Study Guide: Mutations at an Antibody Interface with a Bacterial DUF4160 Protein

Target, a DUF4160 domain-containing protein from Bacteria: MPTLLNFDGFKFFFYANDHPPAHVHVLKGDGWAKIDLECLKVVGSSLKPAELKKAVDTVALHQEEFMEKWHEWFSR
Starting antibody, heavy and light variable chains: VH: DVKLVESGGGLVKLGGSLKLSCAASGFDFDGGIMSWVRQTPEKRLELVAVIITVLGSTYYPDTVKGRFTISRDNAQNTLYLQMSSLKSEDTALYYCARNSPRRFTIGHYWGQGTTLTVSS VL: DVVMTQTPLSLPVSLGDQASISCRSSQSLVRSNGNTYLHWYLQKPGQSPKLLIYKVSNRASGVPDRFSGSGSGTDFTLKISRVEAEDLGVYFCSQRHKLLTTFGGGTKLEIK

Predicted starting complex, target first:
Amino acid sequence: MPTLLNFDGFKFFFYANDHPPAHVHVLKGDGWAKIDLECLKVVGSSLKPAELKKAVDTVALHQEEFMEKWHEWFSR
Amino acid sequence: DVKLVESGGGLVKLGGSLKLSCAASGFDFDGGIMSWVRQTPEKRLELVAVIITVLGSTYYPDTVKGRFTISRDNAQNTLYLQMSSLKSEDTALYYCARNSPRRFTIGHYWGQGTTLTVSS
Amino acid sequence: DVVMTQTPLSLPVSLGDQASISCRSSQSLVRSNGNTYLHWYLQKPGQSPKLLIYKVSNRASGVPDRFSGSGSGTDFTLKISRVEAEDLGVYFCSQRHKLLTTFGGGTKLEIK
């Protein structure tokens, strides 16, 4: 389970056996989100609106980096 | 095929307002990062607005903050730039742009631009 | 905002010459993962800017190997080993370290 980033109480990571399309998992406290990497759409979330927006914006800032890591980890 | 077509440019007096449009096609407009980039007569490039379209987060440089507003209409696949309190230094060619995550750049896809001229 | 400073602003050359363009940022562009999001664009006359080099040294698709990029931290260089007529135009460096991308002032490559 590679951790991509810890930022402001948010954790961004992949599960070891995740599947396409490329996406990132986010934890903040007991809240969670799943965000698509190519289009930045929210697949699912329990985060408060402000937290979700911050998570999406953080993924957007790191989009190319997270996409590179996805392809390295999953060979796809 | 990604296509971006800007429109709405023209001649505006100092202190005036103008709204630019960008018709977009060839990609999922409801997601991703879009921006407006201007090129001055001196050929300098400046990003003036960014939107992360899924939740609508926006970012602006200090040069235009409070005067420019980026927005979009996802149903019409259209990006907007509302400009107000226009200054002579806002005279530029305005490009609509879209990031590609596979190319690692803001503005990988660019339109042809629309010109704003601010006159006294 | 991250300030990008390019030199020279004008670079007259003869065809076949080597050309070198410098770009300096007001802060380090290295992210925590070690990657540096510094890019180069070429804008040919009458066209929009097009990506030339990404992440310091990687050529975009279709870019000839006579173009090379180098540098680290705050100082970056674009080199053209043998200038051809199709290389003329304005070169920009830019940073994607922040969501608010900023550009260098441009370098006009022209025939002397």
């Amino acid at each position: 389970m590679p951790t991509l980033l810890n930022f402001d109480g948010f954790k961004f990571f992949f599960y070891a056996n995740d599947h396409p399309p490329a996406h990132v998992h986010v934890l903040k406290g007991d809240g969670w989100a799943k965000i698509d990497l190519e289009c930045l759409k929210v697949v699912g979330s329990s985060l408060k609106p402000a937290e979700l927006k911050k998570a999406v914006d953080t993924v957007a800032l790191h989009q190319e980096e997270f996409m590179e890591k996805w392809h390295e980890w999953f060979s796809r | 095929d990604v296509k971006l077509v800007e429109s709405g440019g023209g001649l505006v007096k100092l202190g005036g307002s103008l709204k630019l449009s960008c018709a977009a096609s060839g990609f999922d407009f409801d997601g991703g990062i879009m921006s407006w980039v201007r090129q001055t007569p001196e050929k300098r490039l400046e990003l003036v607005a960014v939107i992360i379209t899924v939740l609508g987060s926006t970012y602006y440089p200090d040069t235009v903050k409070g005067r420019f507003t980026i927005s979009r209409d996802n149903a019409q696949n259209t990006l907007y730039l509302q400009m107000s309190s226009l200054k002579s230094e806002d005279t530029a060619l305005y490009y609509c742009a879209r990031n590609s995550p596979r190319r690692f750049t803001i503005g990988h896809y660019w339109g042809q631009g629309t010109t704003l001229t601010v006159s006294s | 905002d991250v300030v990008m400073t390019q030199t020279p602003l004008s670079l007259p050359v003869s065809l076949g010459d080597q050309a070198s363009i410098s770009c300096r940022s007001s802060q380090s562009l290295v992210r925590s993962n070690g990657n540096t999001y510094l890019h180069w664009y070429l804008q040919k006359p009458g066209q929009s800017p097009k990506l030339l080099i990404y992440k310091v040294s990687n050529r975009a698709s279709g870019v000839p190997d006579r173009f090379s990029g180098s540098g680290s931290g705050t100082d970056f260089t674009l080199k053209i080993s043998r200038v051809e007529a199709e290389d003329l135009g304005v070169y920009f460096c830019s940073q994607r370290h922040k969501l608010l991308t900023t550009f260098g002032g441009g370098t006009k490559l022209e025939i002397k």

Residues are numbered sequentially along each chain shown, so these are not standard antibody numbers. Every structure here is computed, and every effect described rests on an interface score from a structure prediction model, not on a measurement.

The target site combines a loop, L37 to V42, with neighboring helices. The loop offers greasy L40 and charged E38 and K41. The helices offer small or greasy residues (L52, V56, A60, L61) and a strongly acidic group (D57, E64, E65, E68). In the starting model, heavy-chain loops H1 and H2 cover the target loop and the first helical stretch, H3 reaches toward Q63 and E64, and the light chain faces the acidic group with R31, N33, K55 and R96. This antibody is the first parent. Each mutant below changes the current parent, which is replaced only when a mutant improves on it.

1. Problem: The mutant is heavy-chain G32D/light-chain N35V. In H1, G32 shares a backbone-to-backbone H-bond with target C39; in L1, N35 only grazes target E68. What happens when one gains a charge and the other loses its polarity? Solution: The mutant is strongly disfavored by the calculation, and the parent stays. D32 keeps only a slight touch on C39, without the H-bond, while V35 now packs on E68. A likely reason is that any side chain at 32 disturbs this close backbone contact.

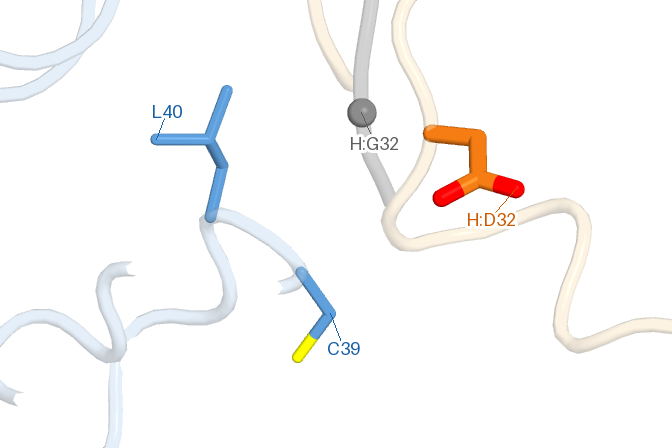
Heavy-chain G32D near target C39 and L40, with the old side chain gray, the new one orange and the target's residues blue. These views use one predicted model apiece and draw its polar contacts as dashes; only those that persist from model to model count as bonds in the text.

2. Problem: Heavy-chain V54I/F104Y alters H2 and H3. V54 packs on target L40 and K41, and F104 packs on target E64 and E68. Does a larger aliphatic residue, paired with a hydroxyl on the aromatic ring, help? Solution: This mutant is less likely to bind, by the model, so the parent is kept. I54 holds K41 but not L40, and Y104 has no lasting target contact. Lost packing may explain the result, though the two mutations cannot be separated.

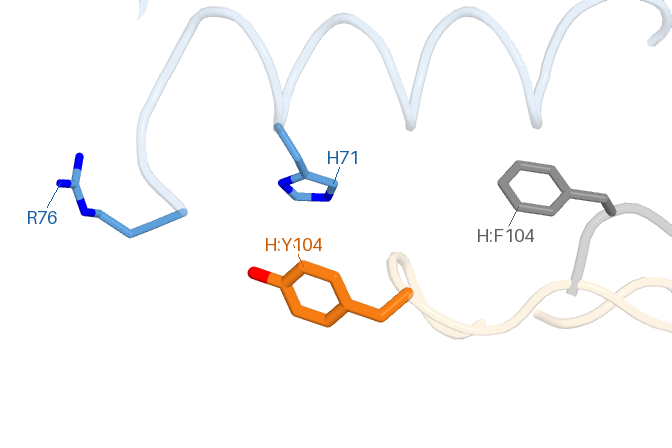
Heavy-chain F104Y, with the old binder laid onto the new pose, near target H71 and R76.

3. Problem: V54I returns, now with P101L in H3. The parent's V54 packs on target L40 and K41, and its P101 packs on target E38 and Q63. Can a flexible, greasy leucine replace the rigid proline? Solution: The mutant is predicted to bind more weakly, and the parent remains. I54 again keeps only K41, while L101 trades E38 for E64. Light-chain R96 also loses its H-bonds to the backbone of A60 and L61. Leucine has little to offer a charged glutamate, which may contribute.

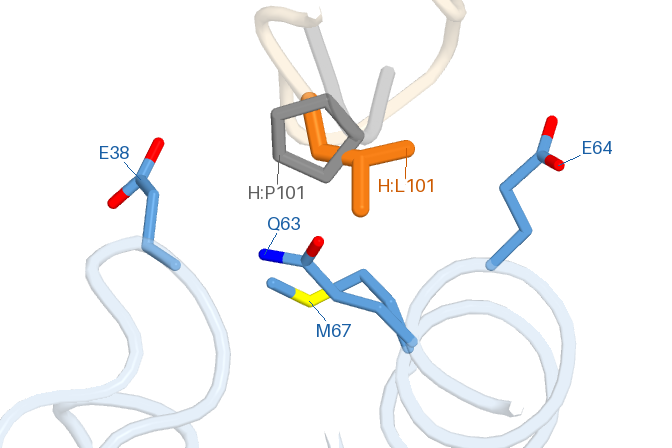
Heavy-chain P101L near target E38, Q63, E64 and M67.

4. Problem: Heavy-chain I33L/Y59W reshapes one aliphatic side chain in H1 and enlarges an aromatic one in H2. I33 packs on target L40 and A60; Y59 H-bonds to target D57. Is the tyrosine's H-bond worth more than tryptophan's surface? Solution: The mutant is favored by the calculation and becomes the new parent, carrying both mutations. L33 packs on L40 alone, and W59 packs on D57. D30 gains a backbone H-bond to K41, and light-chain R31 a salt bridge with E64, though V54 loses its packing. The larger aromatic surface may help, but the pair shares the credit.

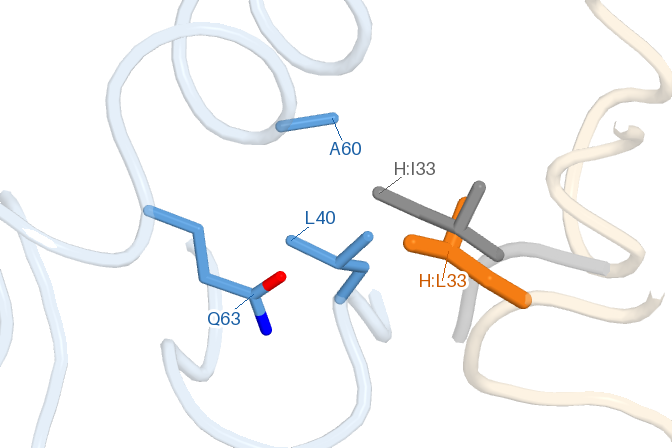
Heavy-chain I33L near target L40, A60 and Q63.

5. Problem: The next mutant is heavy-chain L33F/light-chain K98S. L33 packs on target L40, and K98, in L3, brushes target L61. Would an aromatic ring fill the H1 position better? Solution: The mutant is predicted to be very harmful, and the parent stays. F33 actually packs on both L40 and A60, while S98 has no steady contact. Elsewhere, R31 loses its salt bridge with E64 and L99 its packing on A60. The ring may be too bulky here, since extra local contact brings no predicted gain.

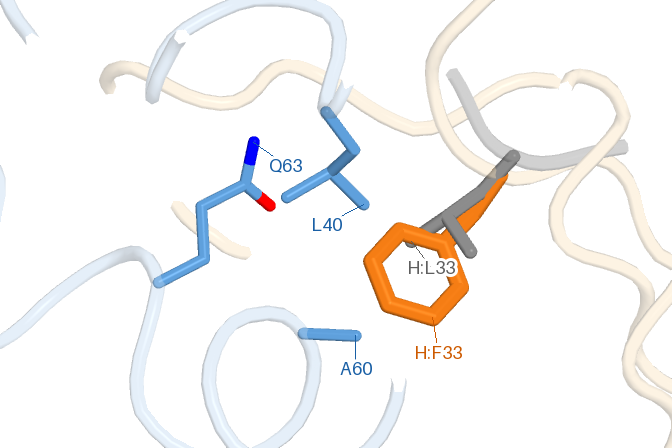
Heavy-chain L33F near target L40, A60 and Q63.

6. Problem: Heavy-chain G32M/L55W puts large side chains in H1 and H2. G32 holds its backbone H-bond with target C39, and L55 packs on target L52, K53 and V56. Does more greasy surface pay? Solution: By the model, this mutant is much less likely to bind, and the parent is retained. M32 merely grazes E38, and W55 packs on V42 and V56, giving up L52 and K53. Excess size is a plausible cause at both positions, but the mutant does not show which matters more.

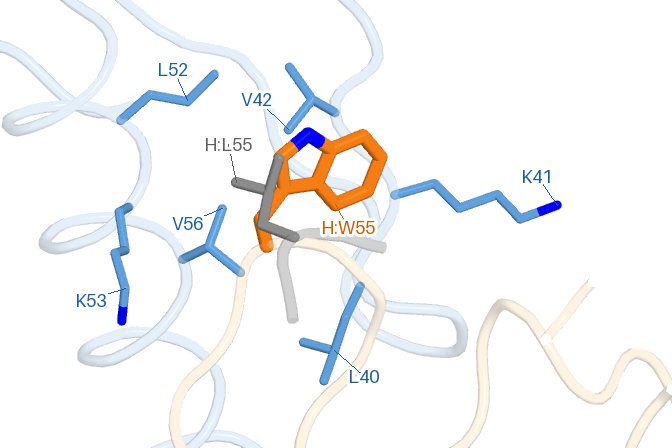
Heavy-chain L55W near target L40, K41, V42, L52, K53 and V56.

7. Problem: Heavy-chain W59Y/F104P restores the original tyrosine in H2 and places a proline in H3. The parent's W59 packs on target D57, and its F104 packs on target E64 and M67. Can the recovered tyrosine make up for a smaller H3 residue? Solution: The calculation disfavors this mutant by a wide margin; the parent holds. Y59 both packs on and H-bonds to D57, and V54 regains L40 and K41, yet P104 keeps only E64. The loss of aromatic surface at both positions may outweigh those gains.

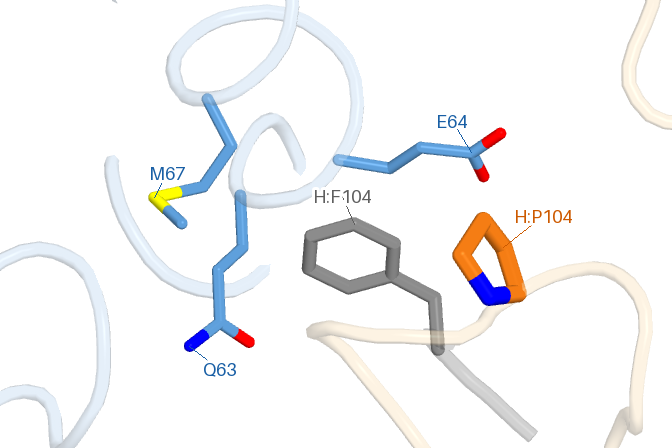
Heavy-chain F104P near target Q63, E64 and M67.

8. Problem: W59Y appears again, this time with light-chain R96L. W59 packs on target D57, and R96, in L3, forms a salt bridge with target E64. What does the acidic side of the site make of a neutral leucine? Solution: The mutant is predicted to be harmful, so the parent is unchanged. Y59 scarcely meets D57, and L96 has no steady contact. R31 also loses its salt bridges with E64 and E65. Removing a positive charge beside acidic residues is a reasonable explanation, though W59Y may share the blame.

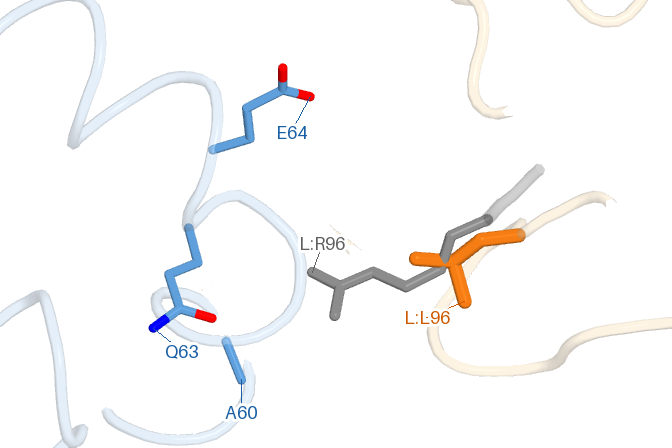
Light-chain R96L near target A60, Q63 and E64.

9. Problem: Heavy-chain D28K/F104W reverses a charge in H1 and widens an aromatic residue in H3. D28 forms a salt bridge with target K41; F104 packs on target E64 and M67. Which matters more, the charge or the added surface? Solution: The mutant is predicted to bind far more weakly, and the parent stays. K28 has no steady contact, while W104 packs on the same two residues as before. Two lysines repel, so the reversed charge is the likelier culprit.

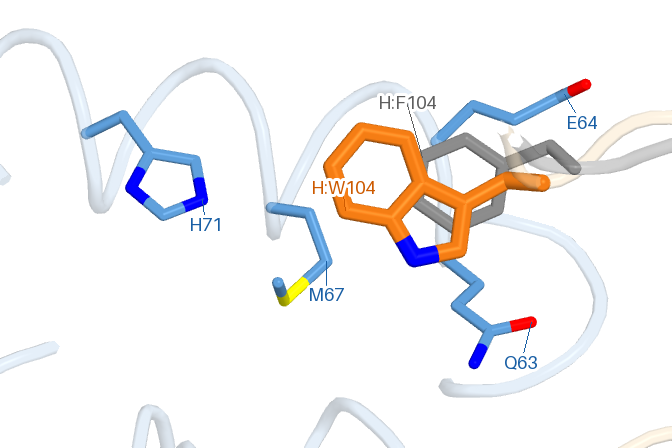
Heavy-chain F104W near target Q63, E64, M67 and H71.

10. Problem: Heavy-chain L33Y/light-chain L99T adds polar groups in H1 and L3. L33 packs on target L40, and L99 packs on target A60 and L61. Could a new H-bond repay the lost grease? Solution: No; the mutant is heavily disfavored by the calculation, and the parent remains. Y33 packs on L40 and A60 and H-bonds to the backbone of A60, but T99 keeps only L61. As with phenylalanine, a bulky ring at 33 may fit poorly, and the smaller, more polar threonine may add to the loss.

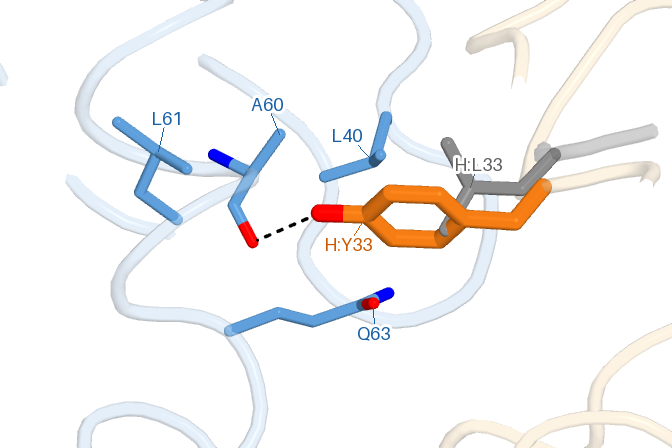
Heavy-chain L33Y near target L40, A60, L61 and Q63.

11. Problem: Heavy-chain L33N/light-chain Y37I swaps grease for polarity in H1 and the reverse in L1. L33 packs on target L40; Y37 packs on target E64 and E68 and H-bonds to E68. How does the site respond? Solution: The mutant is much less likely to bind, by the model, and the parent is kept. N33 barely meets Q63, and I37 packs on E64 alone. Polar asparagine suits greasy L40 badly, and isoleucine cannot H-bond to E68; either could account for the drop.

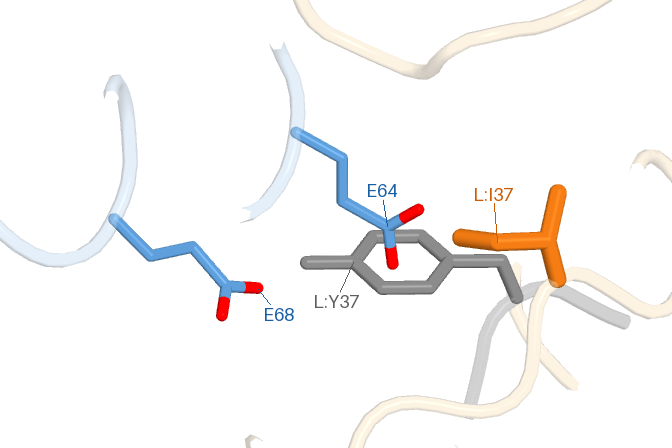
Light-chain Y37I near target E64 and E68.

12. Problem: Heavy-chain F104L/G107L places two leucines in H3. F104 packs on target E64 and M67, while G107 has no steady target contact. Is a smaller greasy side chain at 104 enough? Solution: The mutant is predicted to be helpful and becomes the new parent, with both mutations carried forward. L104 packs on L40 and Q63, and its backbone H-bonds to Q63. P101 gains a backbone H-bond to Q63, and R103 packs on E64. Leucine is a natural partner for greasy L40, but L107 still touches nothing, so its share is unknown.

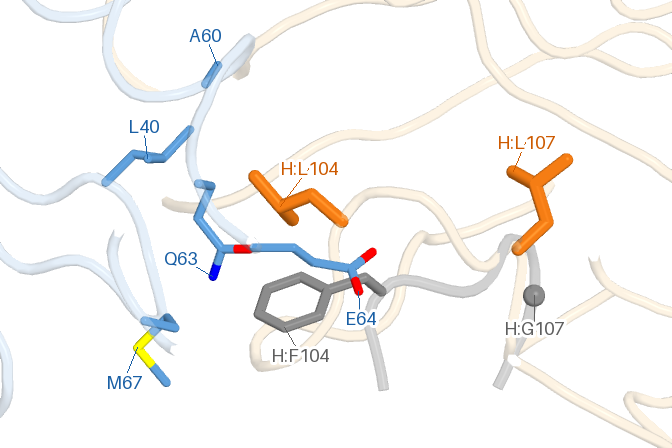
Heavy-chain F104L and G107L near target L40, A60, Q63, E64 and M67.

13. Problem: Heavy-chain L55I/L104Q makes a subtle change in H2 and a polar one in H3. L55 packs on target L52, K53 and V56; L104 packs on target L40 and Q63, with a backbone H-bond to Q63. Can H-bonds stand in for grease? Solution: The mutant is predicted to be harmless, about level with the parent, which stays. I55 gives up L52. Q104 packs on Q63, its side chain H-bonds to the backbone of L37 and E38, and its own backbone H-bonds to Q63 and E64. The new polar contacts may offset the lost packing.

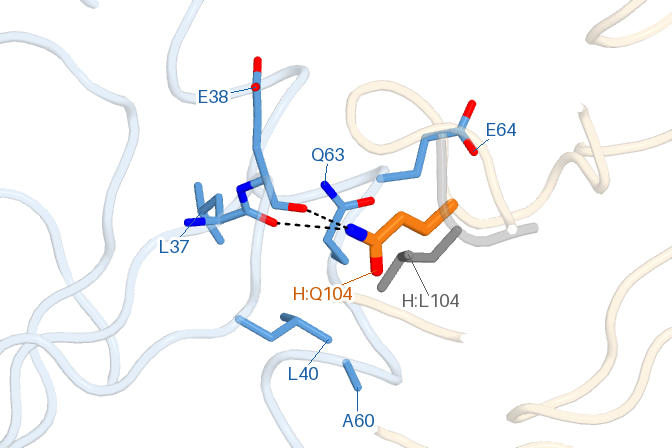
Heavy-chain L104Q near target L37, E38, L40, A60, Q63 and E64.

14. Problem: Heavy-chain G32Y/P101L revisits two positions. G32 has its backbone H-bond with target C39, and P101 now has a backbone H-bond to target Q63. Is either replaceable in this parent? Solution: The mutant is predicted to be very harmful, and the parent stands. Y32 only skims C39, whereas L101 keeps its H-bond to Q63. The damage therefore looks more likely to come from the bulky residue at 32, though this pair alone cannot prove it.

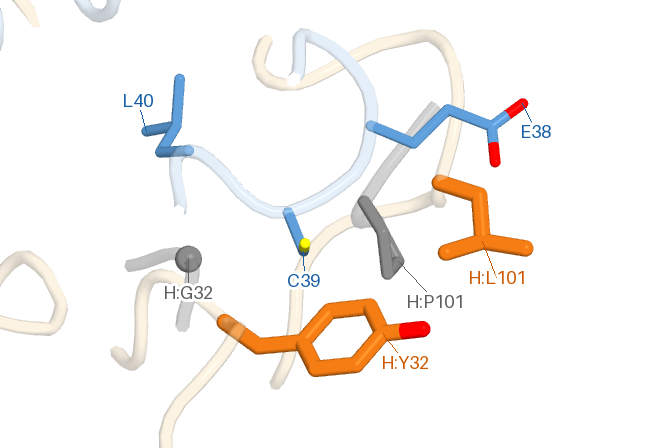
Heavy-chain P101L and G32Y near target E38, C39 and L40.

15. Problem: Heavy-chain L104T/light-chain K98V tests a small polar residue in H3 and a greasy one in L3. L104 packs on target L40 and Q63 and has a backbone H-bond to Q63; K98 packs on target L61. What is lost? Solution: Little, it seems: the calculation neither favors nor disfavors the mutant, and the parent stays. T104 packs on and H-bonds to Q63, with backbone H-bonds to Q63 and E64, and V98 still packs on L61. New H-bonds may again balance lost grease.

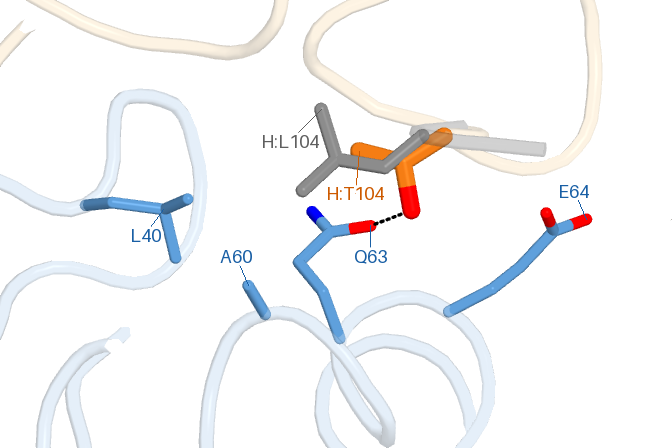
Heavy-chain L104T near target L40, A60, Q63 and E64.

16. Problem: Heavy-chain I52V/R102Q trims an H2 side chain and removes a charge in H3. I52 packs on target D57 and A60; R102 packs on target E38 and forms a salt bridge with it. How much depends on them? Solution: The mutant is about as likely to bind as the parent, by the model, so the parent is kept. V52 and Q102 make only light contacts, although P101 now packs on E38. The contacts do not clearly explain why so little changes.

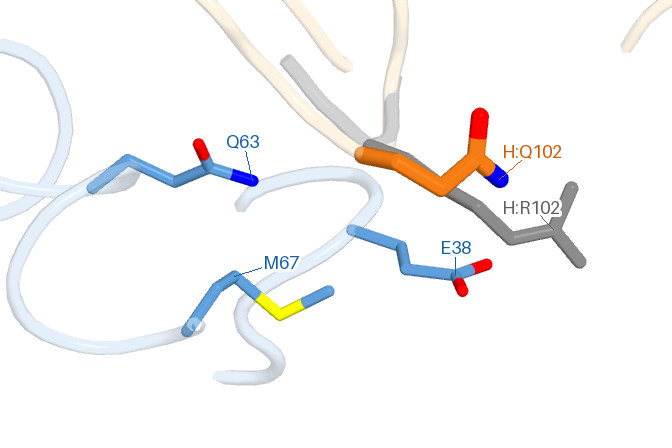
Heavy-chain R102Q near target E38, Q63 and M67.

17. Problem: Heavy-chain G32A/I52L makes two small changes. G32 has its backbone H-bond with target C39, and I52 packs on target D57 and A60. Is a single methyl group tolerable at 32? Solution: The mutant is strongly disfavored by the calculation, and the parent remains. A32 has no steady contact, and D30 loses its backbone H-bond to K41, while L52 packs just as I52 does. Even alanine may be too much at 32.

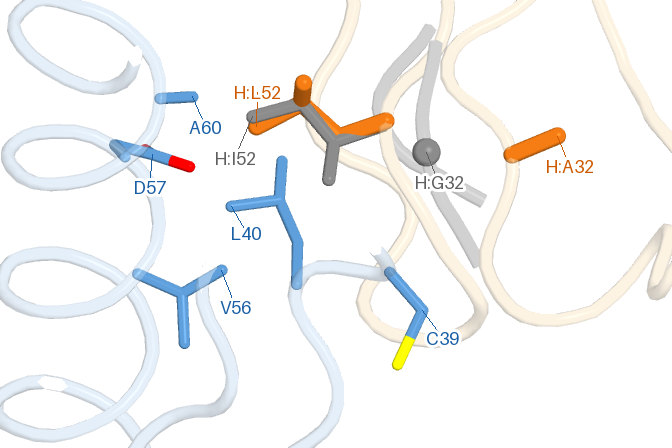
Heavy-chain I52L and G32A near target C39, L40, V56, D57 and A60.

The overall best is therefore the parent set by mutant 12, carrying heavy-chain I33L, Y59W, F104L and G107L. The calculation strongly favors it over the starting antibody.

Final design: VH: DVKLVESGGGLVKLGGSLKLSCAASGFDFDGGLMSWVRQTPEKRLELVAVIITVLGSTWYPDTVKGRFTISRDNAQNTLYLQMSSLKSEDTALYYCARNSPRRLTILHYWGQGTTLTVSS VL: DVVMTQTPLSLPVSLGDQASISCRSSQSLVRSNGNTYLHWYLQKPGQSPKLLIYKVSNRASGVPDRFSGSGSGTDFTLKISRVEAEDLGVYFCSQRHKLLTTFGGGTKLEIK

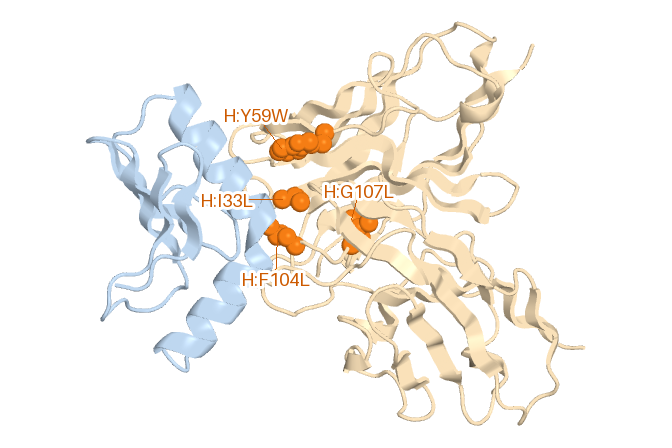
The whole final complex, with the target pale blue, the binder pale orange and the side chains that differ from the start shown as orange spheres.

What does this target want from a binder? Next to C39, the predictions favor glycine at heavy-chain 32: aspartate, methionine, tyrosine and alanine all appear in strongly disfavored mutants, each with a second mutation. At 33 they favor leucine over phenylalanine, tyrosine or asparagine, and at 59 tryptophan facing D57, again from paired mutations. At 55, a mid-sized aliphatic residue suits L52, K53 and V56 better than tryptophan seems to. Position 104 accepts leucine, glutamine or threonine about equally, while its aromatic and proline versions fare worse in the pairs tried.

Charge should complement the target. An acidic residue at heavy-chain 28 suits K41, and light-chain R31, R96 and K55 suit the acidic helices, with Y37 adding an H-bond to E68. Light-chain L99 offers grease to A60 and L61. The predictions advise against bulk at heavy-chain 32, lysine facing K41, and the loss of positive charge at light-chain 96, though no mutation here is tested alone.